Target, DUF4168 domain-containing protein from Polaribacter, numbered from 1: MKKVVLLVFIVLISLSTYSQKRFETAAKTTVEKMQKVISISEAEAEAIYKVELNSNKKRAEVRKENAGNKTEIQALMKEINQDKFQEIRKIIGKKKFQEWSSFLKEERSKK

Starting nanobody, numbered straight along its chain rather than by an antibody scheme: DVQLVESGGGLVQPGGSLRLSCAASESISSTDYMAWYRQGPGEQRELVAVIDGDGSAGYADSVKGRFTISRDNAKNMVYLLMSNLRPEDTAVYYCNRLPGGPWGQGTQVTVSS

Predicted starting complex, target first:
């Protein structure tokens, strides 16, 4: 019985760690893509990583807490994305943000 | 929003040092990043340094090895120790947090002989 409780606890810790690592990897991938498109400093990359990581976590929470409510999820996703882009613009400035935004718009048009 | 007040600027000779301070009106979350920006004459504001709640820091290439950002969460303070100052470091320096709030007045640093 104590071994089963310990195993469940270890599994729960492992699942939490796996989710955190996935969010971190996604944030790093976005920063790496951004570094290829625009010139950003070490400080800018770390700040953007923080913003991206927080946004990834927020989106996952919204989907979990609002499962089955597509309209509510859509509205909250829009708000999270707007907040994210506002923070990135503050970090890198207007000119670099316009360059990044143009790249993203062009990528979307390839579908 | 948290109010942030910058101080410690002044006139200094090239090669000199200054320590900037940033006082927060309220507790800063240990998970928030704190940052220093600067804006030189006729320039856009640029990020100079960032620090997370654990003390991990990042720097702009132009200041790396010369500037050190630090924070004291118990005192609601953020610092920027600037060493080996150069004329191109002349700017108004601002602190802010991530996620940020409105900009303060900043503190002027002038590096001139």
């Amino acid at each position: 019985m104590k071994k089963v409780v310990l195993l469940v606890f270890i599994v729960l810790i492992s699942l939490s760690t796996y989710s955190q690592k996935r969010f971190e990897t996604a944030a790093k991938t976005t920063v790496e893509k951004m570094q290829k498109v625009i010139s950003i400093s070490e400080a800018e990359a770390e700040a953007i990583y923080k913003v991206e990581l927080n946004s990834n976590k927020k989106r996952a929470e919204v989907r979990k807490e609002n499962a089955g409510n597509k309209t509510e999820i859509q509205a909250l996703m829009k708000e999270i994305n707007q907040d994210k882009f506002q923070e990135i613009r503050k970090i890198i400035g207007k000119k670099k943000f316009q360059e990044w935004s143009s790249f993203l718009k062009e990528e979307r048009s390839k579908k | 929003d948290v109010q942030l007040v910058e101080s410690g600027g002044g006139l200094v000779q090239p090669g000199g040092s200054l320590r900037l301070s940033c006082a927060a009106s309220e507790s800063i979350s240990s998970t928030d990043y704190m940052a220093w920006y600067r804006q030189g004459p006729g320039e856009q504001r640029e990020l100079v340094a960032v620090i997370d709640g654990d003390g991990s820091a990042g720097y702009a290439d132009s200041v790396k090895g010369r500037f050190t950002i630090s924070r004291d969460n118990a005192k609601n303070m953020v610092y920027l120790l600037m060493s080996n100052l150069r004329p191109e470091d002349t700017a108004v320096y601002y602190c802010n947090r991530l996620p940020g709030g409105p900009w303060g007045q900043g503190t002027q640093v002038t590096v001139s002989s």

Every structure and every verdict on binding below was computed; none was measured at the bench.

### V to I at position 50, with G to S at position 101

This pair of edits was predicted to be strongly deleterious, so the starting nanobody stayed the working design. V50, in CDR2, had rested against A43 and E46 of the target, while G101, in CDR3, made only light contact with target K90. With both edits in, the model could not place the binder reliably, so there were no new contacts to read. V to I is a mild change, one nonpolar side chain for a slightly larger one, but the two edits came together and neither can be blamed alone.

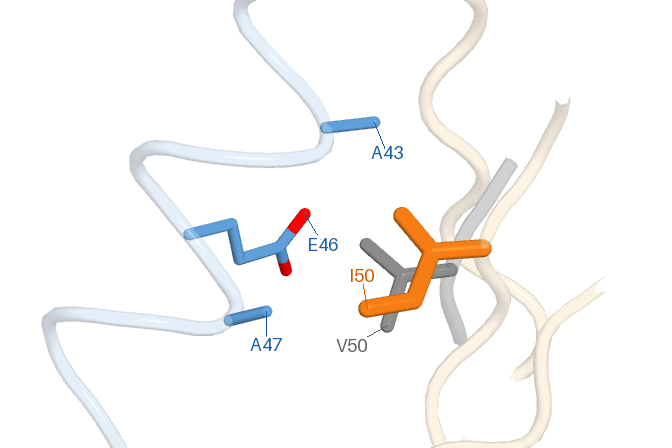
Close-up of V to I at position 50, with the old side chain in gray, the new one in orange and target residues A43, E46 and A47 in blue. Throughout, dashed lines are the polar contacts of just the one model drawn; some don't hold up in repeat predictions, and the text doesn't count them.

### Y to R at position 33, with G to D at position 101

The double edit was expected to be a far weaker binder than the working design, which was kept. Y33, in CDR1, had packed against E46 and K50 of the target; G101 again had only its slight contact with K90. The prediction gave no dependable placement for the variant. An arginine at 33 would bring positive charge close to K50, which may have hurt, though E46 next to it could have offered some attraction. The share owed to each edit is unknown.

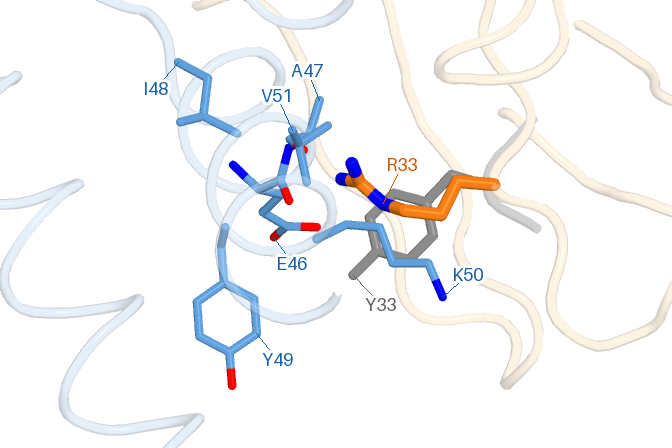
Close-up of Y to R at position 33, the variant laid onto the earlier design's pose, with target residues E46 through V51.

### Y to K at position 59

This edit scored below the working design, and it was not carried forward. Y59 sits in CDR2, where its backbone, not its ring, hydrogen-bonded to target E42 and to the backbone of A43. The lysine version had no trustworthy placement. Its positive charge might have been expected to suit E42, so the contacts don't explain the loss.

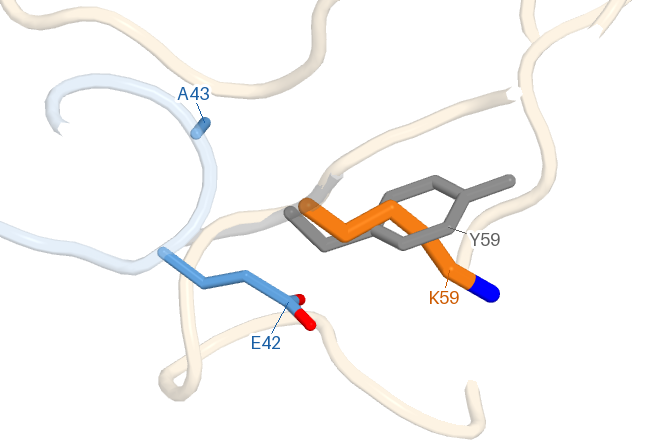
Close-up of Y to K at position 59, the variant laid onto the earlier design's pose, with target residues E42 and A43.

### G to L at position 101

On its own, this edit was predicted to be strongly deleterious, and the working design stayed as it was. G101 had done little at the interface beyond brushing K90 of the target, yet with leucine there the binder could no longer be placed with confidence. Since the lost contact was so small, the likelier problem is the bulk of a side chain where glycine has none.

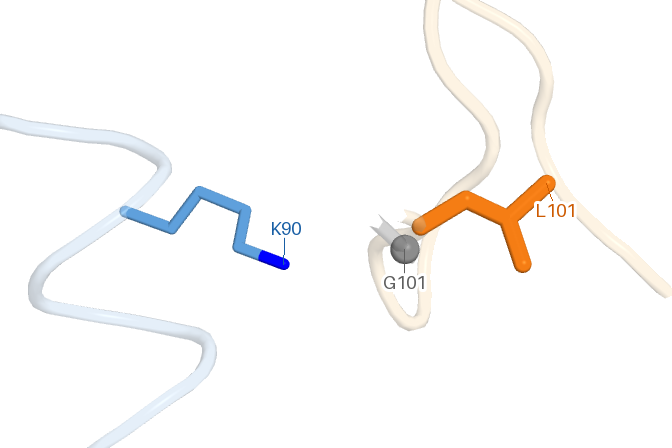
Close-up of G to L at position 101, the variant laid onto the earlier design's pose, with target residue K90.

### D to N at position 52

This edit was expected to enhance affinity, and it was carried forward into a new working design. Position 52 is in CDR2, and neither the aspartate nor the asparagine held a steady contact with the target. The contacts therefore give no direct explanation. The edit removed a negative charge while keeping a polar side chain of similar size, which may have eased repulsion from acidic residues on the target.

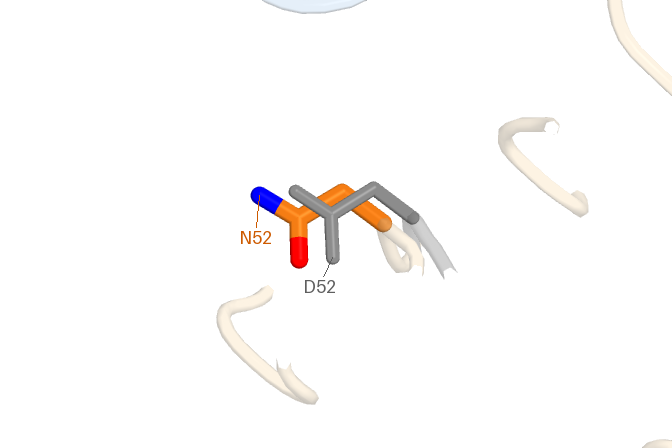
Close-up of D to N at position 52, where no target residue is close enough to be drawn.

### G to E at position 100

Here the variant was predicted to be a weaker binder than the working design, so the glycine was retained. G100, in CDR3, had used its backbone to hydrogen-bond to target E87. With glutamate in its place that bond was gone, residue 100 had no steady contact with the target, and the binder settled in a different arrangement. Placing a negative charge near E87 probably caused repulsion.

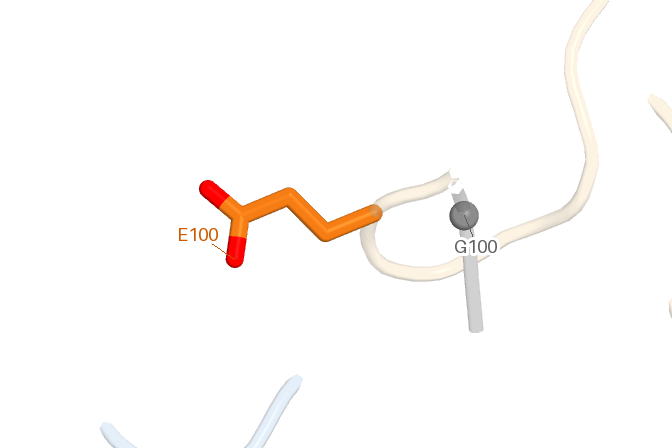
Close-up of G to E at position 100, the old binder laid onto the new pose, with no target residue close enough to be drawn.

### P to S at position 99

Replacing this proline scored far below the working design, and the edit was dropped. P99, in CDR3, had only light contact with N54 and E87 of the target. The serine variant did not yield a placement worth trusting. Serine is small and polar, so it offers less nonpolar surface than proline, which may be part of the reason.

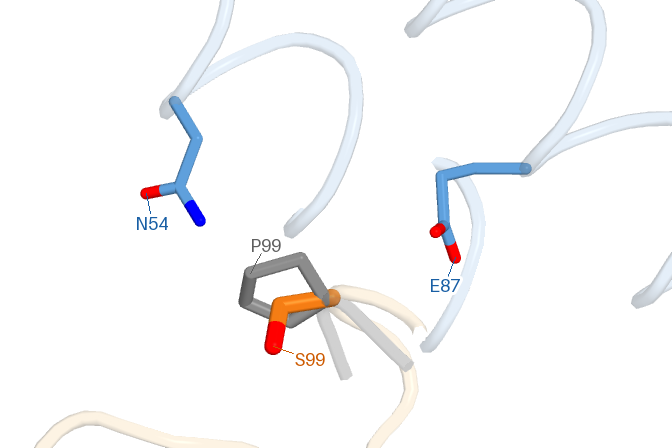
Close-up of P to S at position 99, the variant laid onto the earlier design's pose, with target residues N54 and E87.

### Y to G at position 33

This edit was predicted to be about neutral, and the working design kept its tyrosine. In CDR1, Y33 had packed on target residues E46 and K50; the glycine merely grazed K50. Elsewhere, the binder's S56 picked up a hydrogen bond to E46. That new polar contact may have roughly offset the packing that disappeared with the ring.

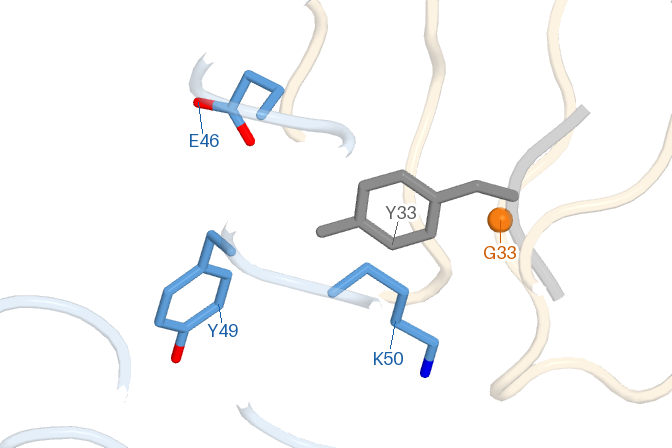
Close-up of Y to G at position 33, with target residues E46, Y49 and K50.

### P to F at position 99

Phenylalanine here was expected to make a stronger binder, and the edit joined D to N at position 52 in the working design. Where P99 had only skimmed N54 and E87 of the target, F99 packed against V51, N54, D83 and E87, and its backbone hydrogen-bonded to E87. G100 gave up its own backbone bond to E87, while Y33 gained packing on A47 and L98 gained packing on V51. The large aromatic ring probably helped by covering more of the target's surface, V51 included.

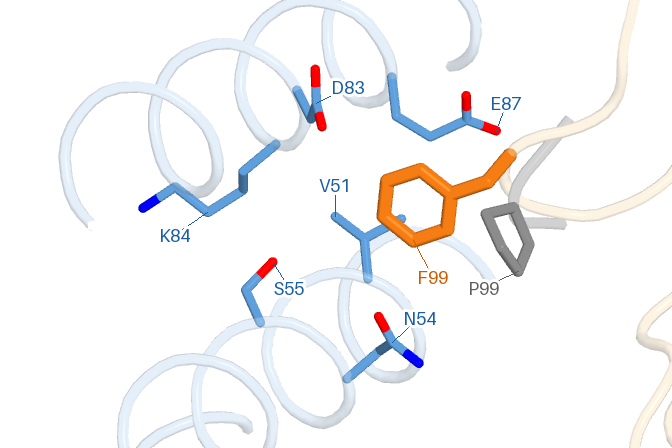
Close-up of P to F at position 99, with target residues V51, N54, S55, D83, K84 and E87.

### F to G at position 99, with G to A at position 100

Together these edits were predicted to be strongly deleterious, and neither was carried forward. F99 had the broad packing just described, plus its backbone bond to E87, whereas G100 by now only lightly met target K90. The model found no convincing placement for the double variant. Losing the whole aromatic side chain at 99 is a reasonable suspect, but the added methyl group at 100 was never tested separately.

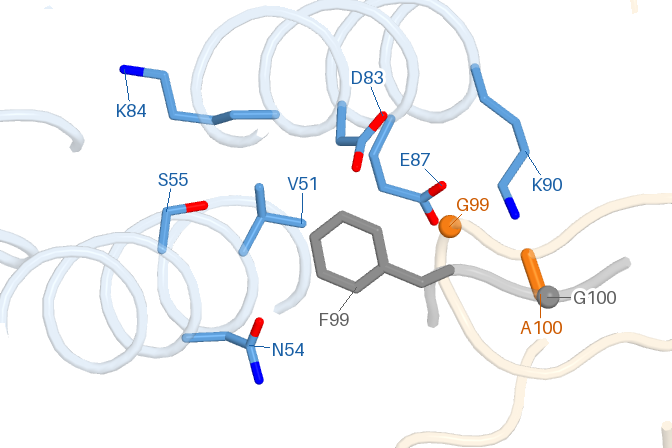
Close-up of F to G at position 99 and G to A at position 100, the variant laid onto the earlier design's pose, with target residues V51, N54, S55, D83, K84, E87 and K90.

### Y to N at position 59

Asparagine at this CDR2 position was expected to reduce affinity, so Y59 stayed. The backbone bond to target A43 survived the edit, but the one to E42 did not. The missing bond may have contributed. Because it came from the backbone, though, the contacts don't show directly what the tyrosine ring itself was providing.

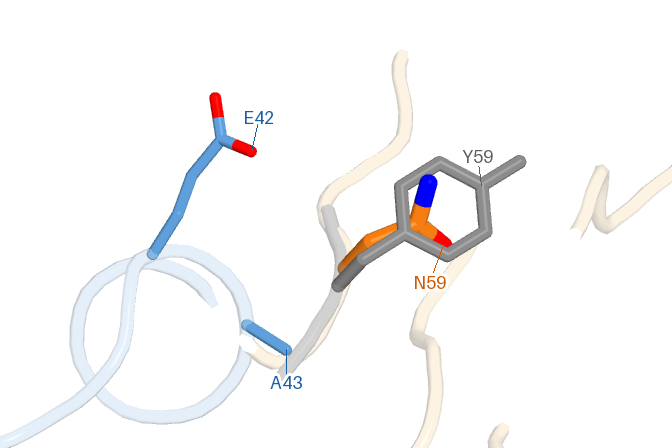
Close-up of Y to N at position 59, with target residues E42 and A43.

### V to A at position 50

Trimming this side chain scored below the working design, which was left unchanged. V50 had packed on target A43; A50 hardly reached it. Around it, D32 gained a salt bridge with K50 of the target, but Y37 lost its packing on K90 and Y59 lost its backbone bonds to both E42 and A43. Alanine's smaller nonpolar surface probably left this spot less well filled, and the new salt bridge did not make up for it in the prediction.

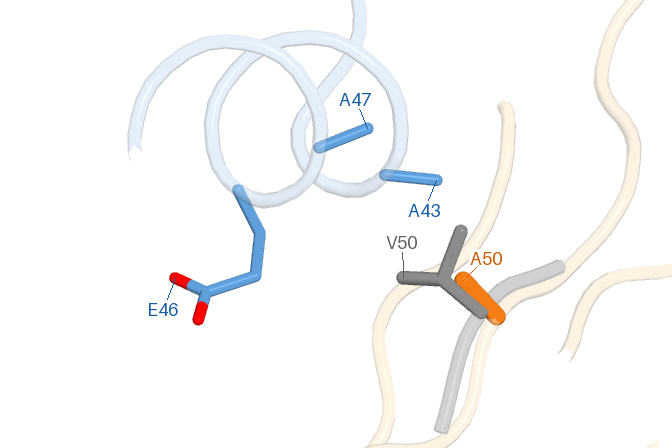
Close-up of V to A at position 50, with target residues A43, E46 and A47.

### F to R at position 99

Arginine in place of the phenylalanine was predicted to be a far weaker binder, and F99 was kept. The ring had packed on V51, N54, D83 and E87 of the target, but the arginine variant could not be positioned with any confidence. Its positive charge might have been drawn to D83 and E87. The result suggests that this did not compensate for losing the nonpolar aromatic ring.

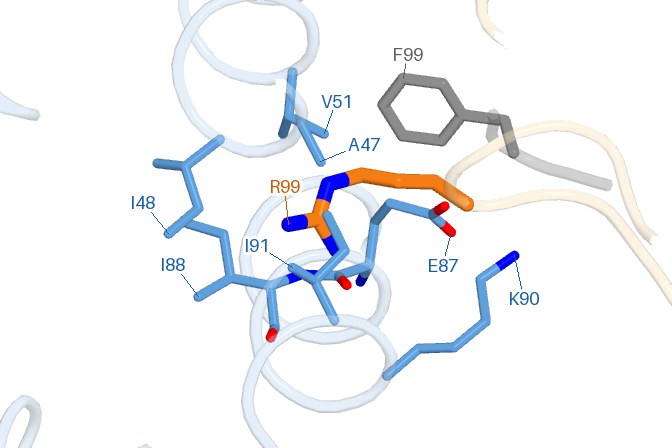
Close-up of F to R at position 99, the variant laid onto the earlier design's pose, with target residues A47, I48, V51, E87, I88, K90 and I91.

### N to F at position 52

This edit was expected to reduce affinity severely, and the asparagine stayed in the working design. N52 had lightly touched E46 and K50 of the target, while F52 packed on both. More contact thus came with a much poorer prediction, and the contacts alone don't say why. One plausible reason is that a nonpolar ring is a poor partner for two charged residues.

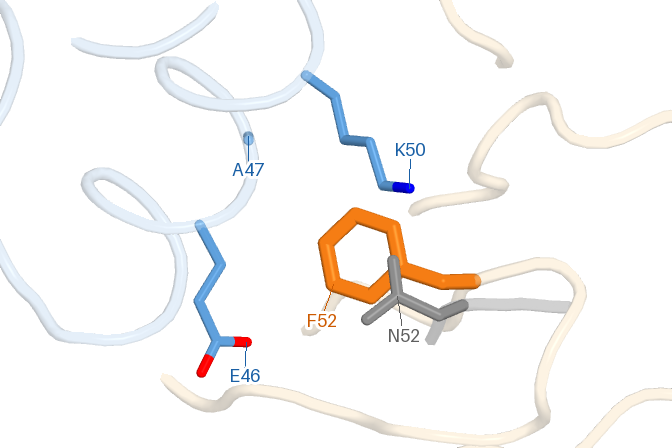
Close-up of N to F at position 52, with target residues E46, A47 and K50.

### Y to L at position 33, with G to L at position 58

The pair was predicted to be beneficial, and both edits were carried forward. Y33 had packed on target A47 and K50; L33 covered those and E46 as well. In CDR2, G58 had just brushed E42 and A43, while L58 packed on both and on E46.

The surroundings shifted too. D32 formed a salt bridge with K50, N52 packed on E46, and Y37 moved its packing from K90 to I91. Y59 lost its backbone bonds to E42 and A43. Added nonpolar surface probably outweighed those losses, but the two leucines were never separated, so the credit is shared.

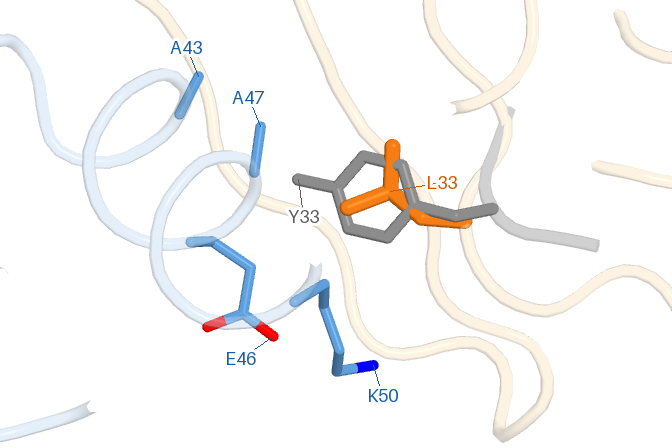
Close-up of Y to L at position 33, with target residues A43, E46, A47 and K50.

### D to E at position 32, with L to Y at position 33

These two CDR1 edits scored far below the working design, and both were rejected. D32 had held its salt bridge with target K50, and L33 had packed on E46, A47 and K50. No reliable placement came out for the variant. Glutamate keeps the negative charge but is longer, which may have upset the pairing with K50. Restoring the tyrosine could equally have mattered, and the pair cannot be untangled.

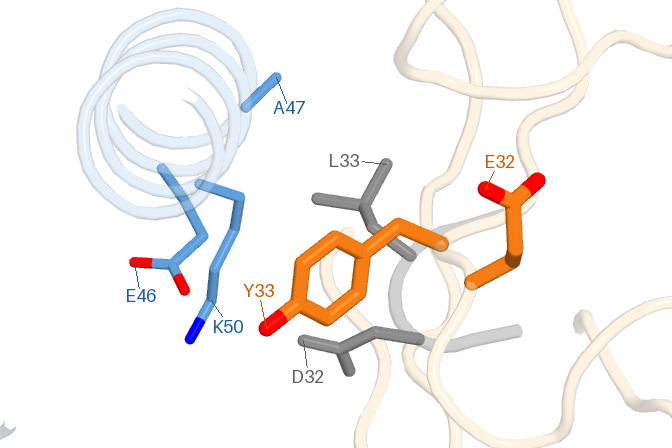
Close-up of D to E at position 32 and L to Y at position 33, with target residues E46, A47 and K50.

### The best design

The best design overall was the one carrying N52, F99, L33 and L58, and it was predicted to be a far stronger binder than the starting nanobody. Its sequence: DVQLVESGGGLVQPGGSLRLSCAASESISSTDLMAWYRQGPGEQRELVAVINGDGSALYADSVKGRFTISRDNAKNMVYLLMSNLRPEDTAVYYCNRLFGGPWGQGTQVTVSS

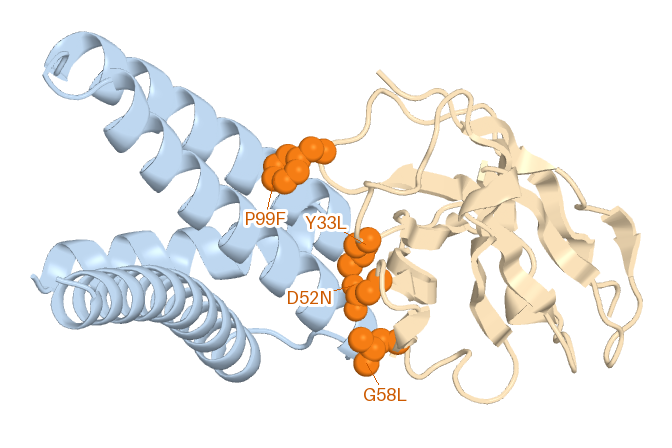
The whole final complex, with the target in pale blue, the binder in pale orange and the side chains that differ from the start as orange spheres.

### What this target wants from a binder

The predictions favor nonpolar side chains that settle among the target's helix residues. The clearest case is position 99, where a large aromatic suited the surface around V51, N54, D83 and E87. Proline was predicted to be weaker, and serine and arginine far weaker; glycine also fared badly, though only alongside another edit. At position 50, valine against A43 and E46 was favored over alanine, while isoleucine was never tried alone. Leucines at 33 and 58 did well as a pair, with their separate worth unknown.

Polar and charged groups seem to pay off where they have a partner. In the best model, N52 hydrogen-bonded to E46 and K50, D32 paired with K50, and K64 paired with E42. Asparagine at 52 was favored over both aspartate and phenylalanine.

The predictions advise against side chains at 101, where leucine alone did very poorly and serine and aspartate failed in company. They also disfavor glutamate at 100, close to E87. Tyrosine at 59 is best kept, since lysine and asparagine both lowered the prediction, although its backbone bonds were absent from the best model and its role remains unclear. L47, L98 and W103 also packed on the target in that model, but no edit tested them.